Designing an antibody against a MoaF-like domain

The site poses a problem of mixed chemistry. Exposed leucines and phenylalanines, which favor nonpolar partners, lie among charged side chains and loop backbone groups that are costly to bury without a polar match. The target is a MoaF-like domain-containing protein from Pseudomonadota, and the binder is an antibody Fv.

Target sequence: MSVEHFPIGQEMDVAYPNFKVSQTLLSVTQLRFETKEGLFARTETVDIQVVPLGNRIFAVSWQEKDGATVTNVQDYDRGLVHSFATLPDGKFLRMTGPIVVTRPADRVPDDRPERNKALVLEAMTSLFQRHDASAVERL

Starting antibody: VH: EVQLVQSGAEVKKPGESLKISCKASGYTFTNYLIGWVRQMPGKGLEWMGIIRIDKSLIRYSPSFQGQVTISADKSISTAYLQWSSLKASDTAMYYCARTSIGLIAFDYWGQGTLVTVSS VL: DIQMTQSPSSLSASVGDRVTITCQASQDIRFRLNWYQQKPGKAPKLLIYDASNLETGVPSRFSGSGSGTDFTLTISSLQPEDIATYYCQQWTRNTPSTFGQGTKVEIK

Folding the sequences together gives this model.
């Protein structure tokens, strides 16, 4: 699993035990989050790093303007986000919530396995054509 | 170190105005909210209202809506609680306390301001 | 408004006793409940936030549990310095916050 499978353009809600956060996955380097909790509502666009963990699981980390640090494990296999946040005052939050996709990711063809096979076959064919005609009968 | 330092005790007569202060230090004032809590003599805590500093948004308890004014001055990191006309029933201890947007609890409190209103 | 009812209003216990204080909300508040300690003549102090999270510097004998409408503060082994009044507070973010009426804890 590579970072290119990160669901760019997706909007989602994560329902943590005490609040819901909306996230827009703007790119592999940025997301925007929003909470709509009345007086406590807030929106911020943050610079992220994405580390693919395999099986549709991504570690996404950032620092917020107030100095808070956040690491989210986005587990699309189980449909959960595990959030680990250290607030500017040192309080440590650990929260898990289900993902609800509210806008699907931008369309990306899922043909990578077949395309990789085609590239390998193309390379091998070119090699045999250029280097050794007798090797052709082996294929 | 995070501190909330409130103005000193007040002795007032009914009908007088009053503005008490809560000066914050040791943190970024605009990243937090300041709430006010009343405690009448021998009684429990009463949530009066709160101000979100960065947006100057205010929420009052229904019991205090129209009875007090909450405000802040960002330039001096100070929140205020104000009465236009005090009543004897306003005699109480008044606390300011802060909370963050992300974790909603009063984690630091001022020392309290005792307001005494007597005829 | 969401009303918070604490039980008991007061209690006396011996040093070393397990002490339990309950708080009931008039409607579902999920985990949006905080506990505070107020010693005589002092400002309140945060003990527990979001029902079960211990504030930094608070002794591990304090714990919180519950969700929805029913919440408990537990002191596993009461100490002399725990003489105080304890308050729960709901904060559902979209409504004004409210405190319980308090529970006075004394040593007998």
């Amino acid at each position: 699993m590579s970072v290119e499978h990160f669901p760019i353009g997706q909007e989602m809600d994560v329902a943590y035990p005490n609040f819901k956060v909306s996230q827009t996955l703007l790119s592999v380097t940025q997301l925007r989050f929003e909470t709509k909790e009345g007086l406590f509502a807030r929106t911020e666009t943050v610079d992220i790093q994405v580390v693919p963990l395999g099986n549709r699981i991504f570690a996404v980390s950032w620092q917020e303007k107030d100095g808070a640090t956040v690491t989210n494990v986005q587990d699309y296999d189980r449909g959960l986000v595990h959030s680990f946040a250290t607030l500017p005052d040192g309080k440590f939050l650990r929260m898990t919530g289900p993902i609800v996709v509210t806008r699907p990711a931008d369309r990306v063809p899922d043909d990578r396995p077949e395309r990789n096979k085609a590239l390998v076959l193309e390379a091998m064919t070119s090699l045999f054509q250029r280097h050794d005609a007798s090797a052709v009968e082996r294929l | 170190e995070v501190q909330l330092v409130q103005s000193g005790a007040e002795v007032k007569k009914p009908g007088e105005s009053l503005k008490i202060s809560c000066k914050a230090s040791g943190y970024t004032f605009t990243n937090y909210l300041i709430g006010w809590v009343r405690q009448m003599p021998g009684k429990g805590l009463e949530w009066m209202g709160i101000i979100r500093i960065d947006k100057s948004l205010i929420r009052y308890s229904p019991s205090f809506q129209g009875q007090v004014t909450i405000s802040a001055d960002k330039s001096i990191s100070t929140a205020y609680l104000q009465w236009s006309s005090l009543k004897a029933s306003d005699t109480a201890m008044y606390y300011c306390a802060r909370t963050s947007i992300g974790l909603i609890a009063f984690d630091y409190w001022g020392q309290g301001t005792l307001v005494t209103v007597s005829s | 408004d969401i009303q918070m009812t604490q039980s008991p209003s007061s209690l006396s216990a011996s040093v070393g006793d397990r002490v339990t204080i309950t708080c009931q909300a008039s409607q579902d508040i999920r985990f949006r409940l905080n506990w505070y300690q107020q010693k005589p003549g002092k400002a309140p102090k945060l003990l527990i936030y979001d029902a079960s999270n211990l504030e930094t510097g608070v002794p591990s004998r304090f714990s919180g549990s519950g969700s929805g409408t029913d919440f408990t503060l537990t002191i596993s082994s009461l100490q002399p310095e725990d003489i105080a009044t304890y308050y729960c507070q709901q904060w559902t973010r979209n409504t004004p916050s409210t405190f319980g009426q308090g529970t006075k804890v004394e040593i007998k």

Nothing here is measured: the structures are predicted, and each effect comes from comparing modelled interfaces. Residues are numbered sequentially along each chain, not by an antibody convention. Each trial alters the current lead, the best design so far, and is judged against it.

1. Good or bad for binding: light-chain R32Q? Prediction: good. In CDR-L1, the arginine hydrogen-bonds to the backbone of target N18 and forms a salt bridge with target E37. Glutamine gives up both but still rests against N18. Meanwhile light-chain R93 takes over the bridge to E37, and heavy-chain R59 meets target L39. Perhaps a smaller, neutral residue lets its neighbors settle better. This variant becomes the current lead.

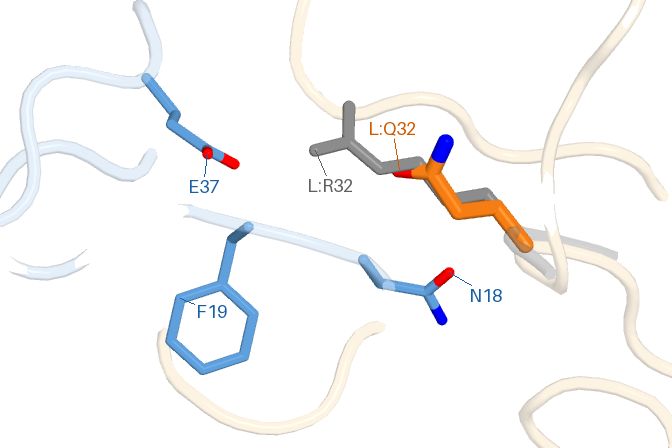
Light-chain R32Q beside target N18, F19 and E37, with the old side chain gray, the new one orange and target residues blue. Here and below, any dashes link polar atoms that lie close in one sampled model; the text goes by what most predictions agree on, which may be fewer bonds.

2. Does the variant with heavy-chain I101L and G102S enhance binding? Prediction: yes, it does. Both positions lie in CDR-H3. Leucine keeps the isoleucine's contacts with target F40 and R42, while serine reaches target L87 where glycine only grazes target L93. The extra packing may explain the gain, though the two substitutions cannot be separated. Light-chain R93 loses its bridge to target E37, yet the pair is carried forward.

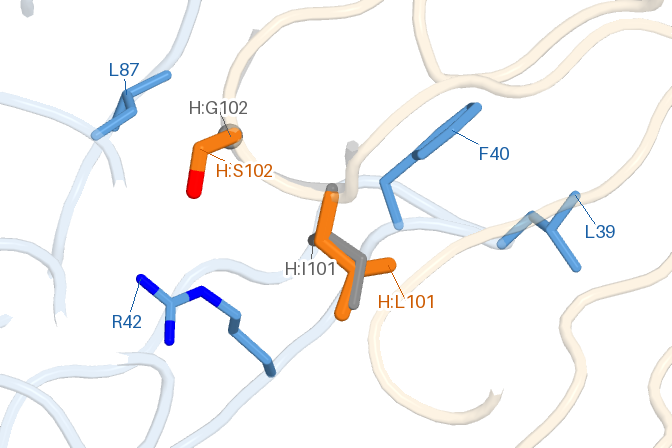
Heavy-chain I101L and G102S with target L39, F40, R42 and L87.

3. Is light-chain F31Q affinity-enhancing, affinity-reducing or affinity-neutral? Prediction: affinity-neutral. This CDR-L1 residue loses its ring contact with target P17 but keeps its hydrogen bond to target N18, which uses the antibody's backbone and so needs no particular side chain. The bridge from light-chain R93 to target E37 returns. Either the ring adds little or the changes offset each other. The current lead stands.

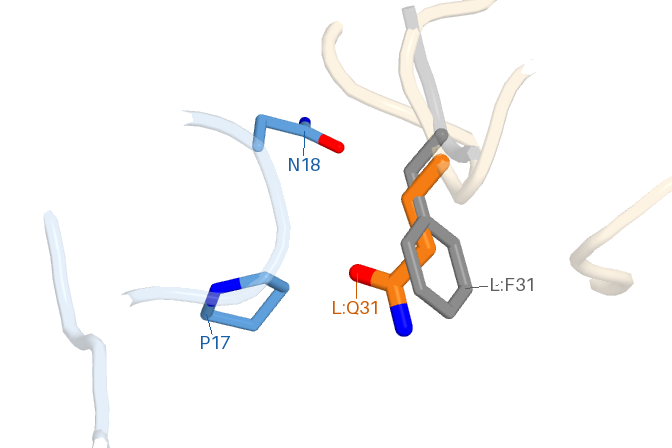
Light-chain F31Q next to target P17 and N18.

4. Would heavy-chain R52A with light-chain Y49H count as affinity maturation? Prediction: no, affinity erodes sharply. The variant cannot be placed reliably on the target, so only the old contacts offer clues. The CDR-H2 arginine lies against target L39 and hydrogen-bonds to the backbone of L39 and A41, bonds that alanine's methyl group cannot make. The framework tyrosine merely brushes target F92 and L93. Losing the arginine is the likelier cause, although it is not tested alone. Neither substitution is kept.

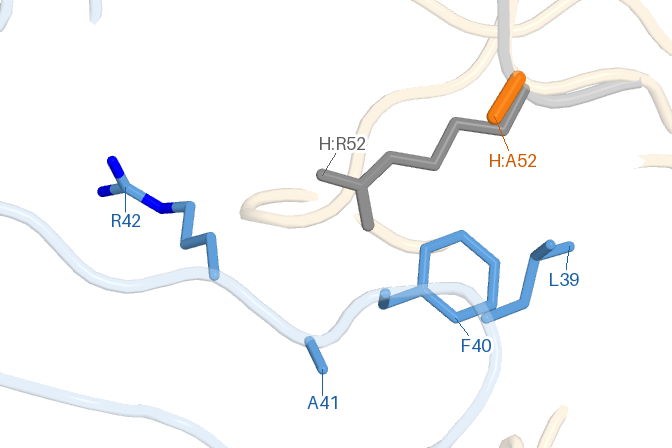
Heavy-chain R52A, overlaid on the earlier design's pose, with target L39, F40, A41 and R42.

5. Good or bad for binding: heavy-chain L33Q with light-chain Y49F? Prediction: bad. The CDR-H1 leucine sits against target L39 and F40, whereas glutamine hardly reaches F40. The new framework phenylalanine gains contact with target L93, heavy-chain I50 meets L39 and F40, and heavy-chain N31 meets target D66, but these do not compensate. A polar amide plausibly suits this greasy patch poorly, though the lost tyrosine hydroxyl could also matter. The pair is dropped.

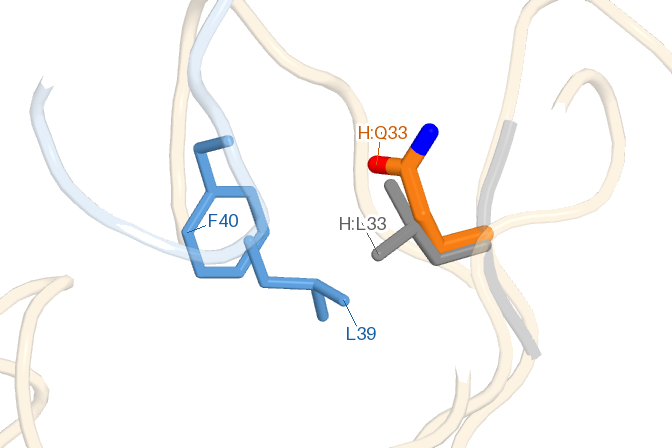
Heavy-chain L33Q facing target L39 and F40.

6. Does heavy-chain Y32L enhance binding? Prediction: no, it reduces binding. This CDR-H1 tyrosine only skims target P88, and leucine makes no consistent contact at all. So small a contact does not explain the loss; the ring may instead help shape the antibody's own loops. The tyrosine stays.

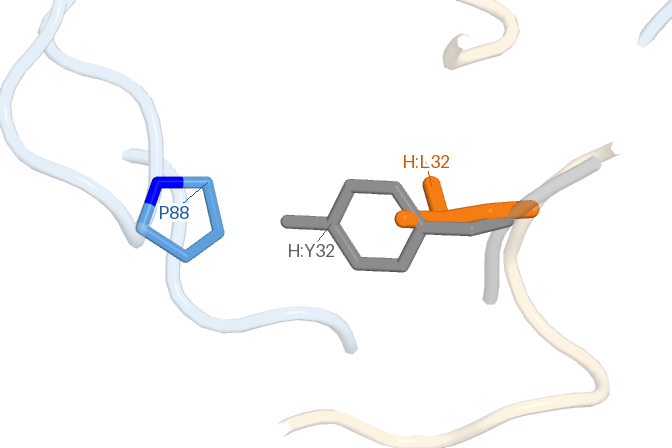
Heavy-chain Y32L near target P88.

7. How would you categorise the effect on affinity of heavy-chain S102Y with I104P: enhancing, reducing or neutral? Prediction: affinity-enhancing. Where serine touches only target L87, tyrosine spreads across target R42, D66, A68, L87 and P88 and hydrogen-bonds to R42, E64 and D66. Proline keeps the isoleucine's contact with target F40 and may stiffen CDR-H3. Heavy-chain T99 now meets F40, and light-chain Y49 meets target K91. In exchange, heavy-chain L33 leaves target L39, L103 draws away from L87, and R98 loses its salt bridge to target D89. Filling the space beside R42 and L87 is a plausible benefit, but neither substitution can take sole credit. Both enter the current lead.

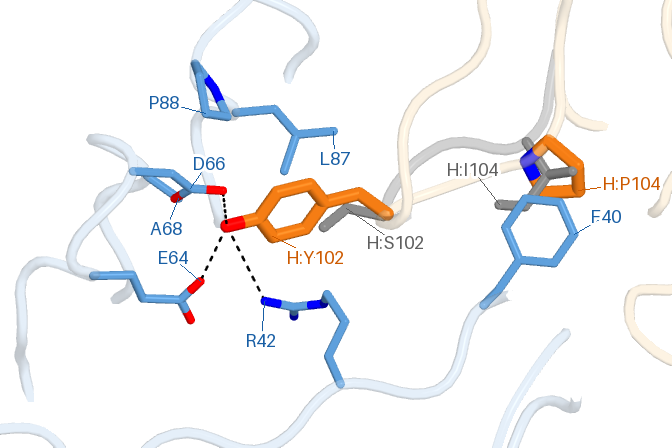
Heavy-chain S102Y and I104P among target F40, R42, E64, D66, A68, L87 and P88.

8. Is heavy-chain L103I an affinity-maturing change? Prediction: no, affinity stays flat. This CDR-H3 leucine is only loosely in touch with target L87 and K91, while isoleucine nestles against both and against target L93. The closer fit brings no evident benefit, so more contact need not mean a better interface. Leucine is retained.

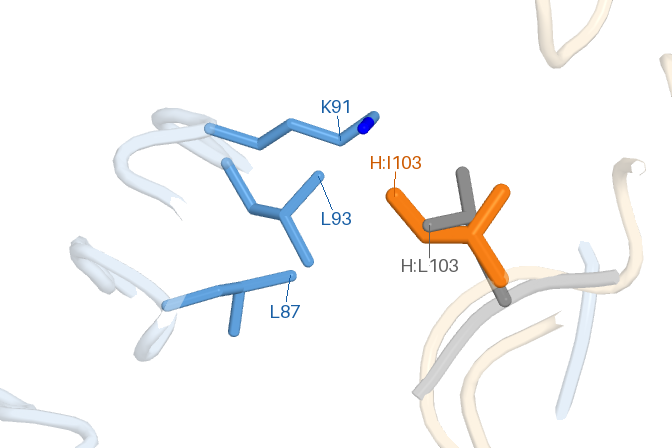
Heavy-chain L103I alongside target L87, K91 and L93.

9. Good or bad for binding: heavy-chain L103I together with light-chain F31Q? Prediction: neither. Isoleucine again engages target L87, K91 and L93. Glutamine again surrenders target P17 while its backbone holds target N18. Two substitutions that are neutral apart remain neutral together, and the current lead is unchanged.

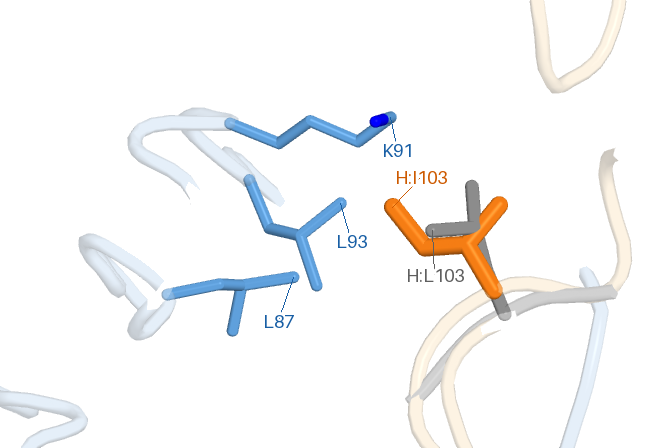
Heavy-chain L103I against target L87, K91 and L93.

10. Does the variant with heavy-chain T99S and Y102I enhance binding? Prediction: no, binding is essentially unaltered. In CDR-H3, serine all but loses the threonine's contact with target F40. Isoleucine forfeits the tyrosine's hydrogen bonds but still covers target R42 and L87. Elsewhere, heavy-chain L33 regains target L39, light-chain Y49 bonds to the backbone of target F92, and light-chain E55 approaches the like-charged target D89. Bulk at position 102 may therefore matter more than hydrogen bonding, unless the new contacts mask a loss. The pair is not adopted.

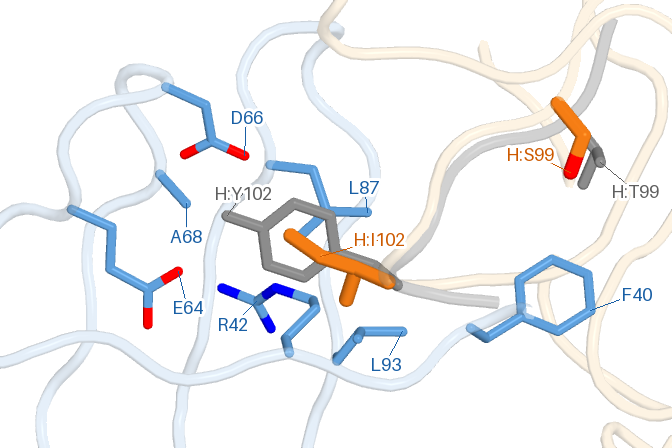
Heavy-chain Y102I and T99S with target F40, R42, E64, D66, A68, L87 and L93.

11. Are heavy-chain L57I and R59L together affinity-enhancing, affinity-reducing or affinity-neutral? Prediction: affinity-neutral. Both CDR-H2 residues start out against target L39. Isoleucine preserves that contact, the new leucine largely lets it go, and heavy-chain L33 picks it up. With several neighbors able to cover L39, the exact side chain at position 59 seems unimportant. The current lead remains.

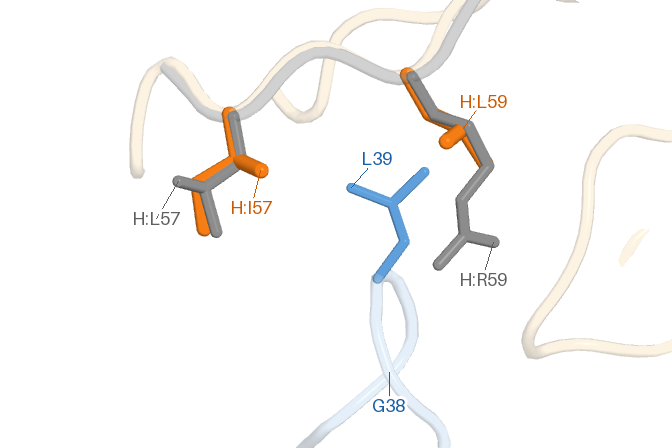
Heavy-chain L57I and R59L around target G38 and L39.

12. Would heavy-chain R59V with light-chain D50N mature affinity? Prediction: no, it holds level. Valine touches target L39 as arginine does, and in CDR-L2 asparagine preserves the aspartate's hydrogen bond to target N18. Heavy-chain L33 adds contact with L39, and Y102 with target E64. Neither original charge appears necessary, which makes sense when the partners are uncharged. These substitutions are left behind.

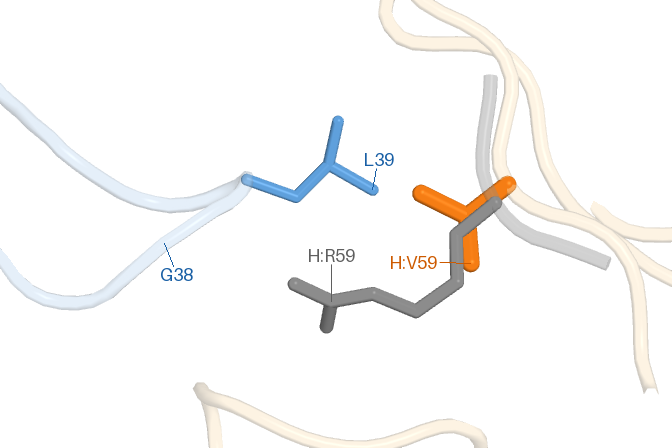
Heavy-chain R59V close to target G38 and L39.

13. Good or bad for binding: light-chain R30Y with Y49E? Prediction: bad. The CDR-L1 arginine hydrogen-bonds to the backbone of target P17, whereas tyrosine leans on target R138 instead. Glutamate at position 49 keeps contact with target K91 and adds a salt bridge to it, but heavy-chain D107 loses its own bridge to that lysine. The new acid may simply displace an existing partner, leaving the lost backbone bond unpaid for. Heavy-chain L103 regains target L87, which does not rescue the pair, and it is discarded.

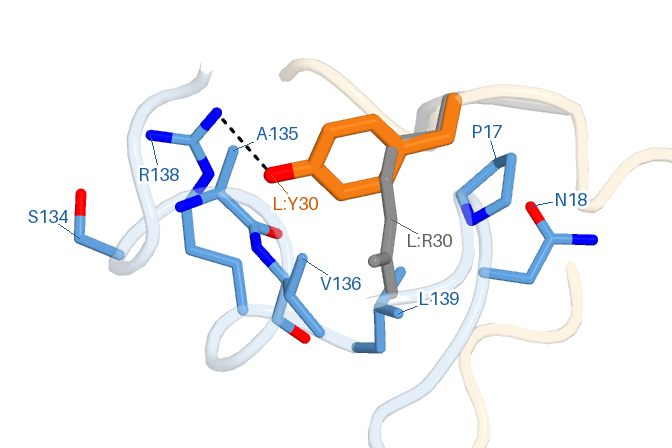
Light-chain R30Y, with the old binder laid onto the new pose, near target P17, N18 and R138.

14. Does the variant with light-chain Q32L and E55W enhance binding? Prediction: no, it weakens binding. Leucine rests on target N18 as glutamine does, though without a polar group. In CDR-L2, tryptophan replaces a salt bridge to target K91 with packing alone, and the bridge from heavy-chain D107 also disappears. Leaving the lysine without either acid is a likely cost, but the leucine may contribute. Neither is kept.

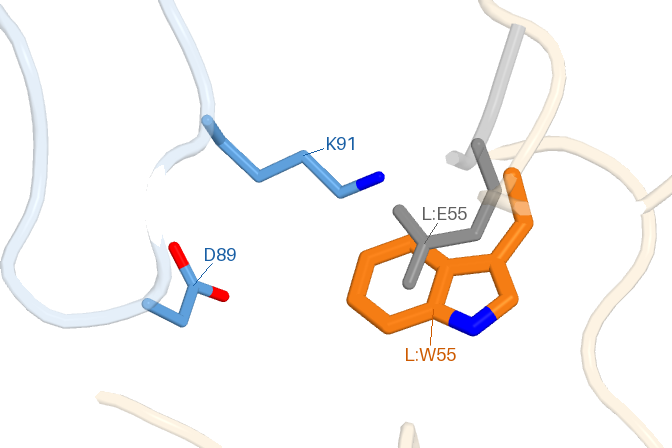
Light-chain E55W beside target D89 and K91.

The best design overall is the one from trial 7. It carries light-chain R32Q and heavy-chain I101L, G102Y and I104P, has a confidently modelled interface, and is predicted to bind far better than the starting antibody.

Final antibody: VH: EVQLVQSGAEVKKPGESLKISCKASGYTFTNYLIGWVRQMPGKGLEWMGIIRIDKSLIRYSPSFQGQVTISADKSISTAYLQWSSLKASDTAMYYCARTSLYLPAFDYWGQGTLVTVSS VL: DIQMTQSPSSLSASVGDRVTITCQASQDIRFQLNWYQQKPGKAPKLLIYDASNLETGVPSRFSGSGSGTDFTLTISSLQPEDIATYYCQQWTRNTPSTFGQGTKVEIK

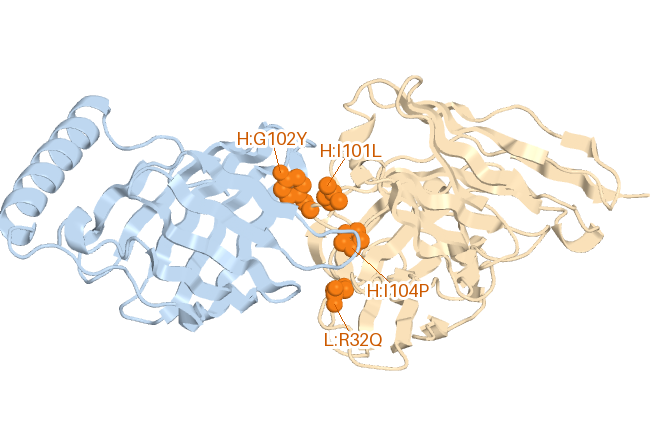
The whole final complex, with the target pale blue, the binder pale orange and side chains that differ from the start as orange spheres.

The predictions favor nonpolar cover for target L39 and F40, supplied by heavy-chain L33, L57, L101 and P104 and light-chain W91, with heavy-chain R52 bonding to that loop's backbone. They favor a bulky residue at heavy-chain 102, tyrosine or perhaps isoleucine, spanning target R42 and L87. Target K91 appears best served by the acids at light-chain 55 and heavy-chain 107, and the P17 and N18 loop by polar partners, including light-chain R30 and a glutamine rather than arginine at 32. Light-chain 31 and heavy-chain 59 and 103 tolerate the alternatives tried. The predictions argue against leucine at heavy-chain 32 and, less directly because these substitutions come in pairs, against removing heavy-chain R52 or light-chain R30, making heavy-chain 33 polar, replacing light-chain Y49, or stripping target K91 of its acidic partners.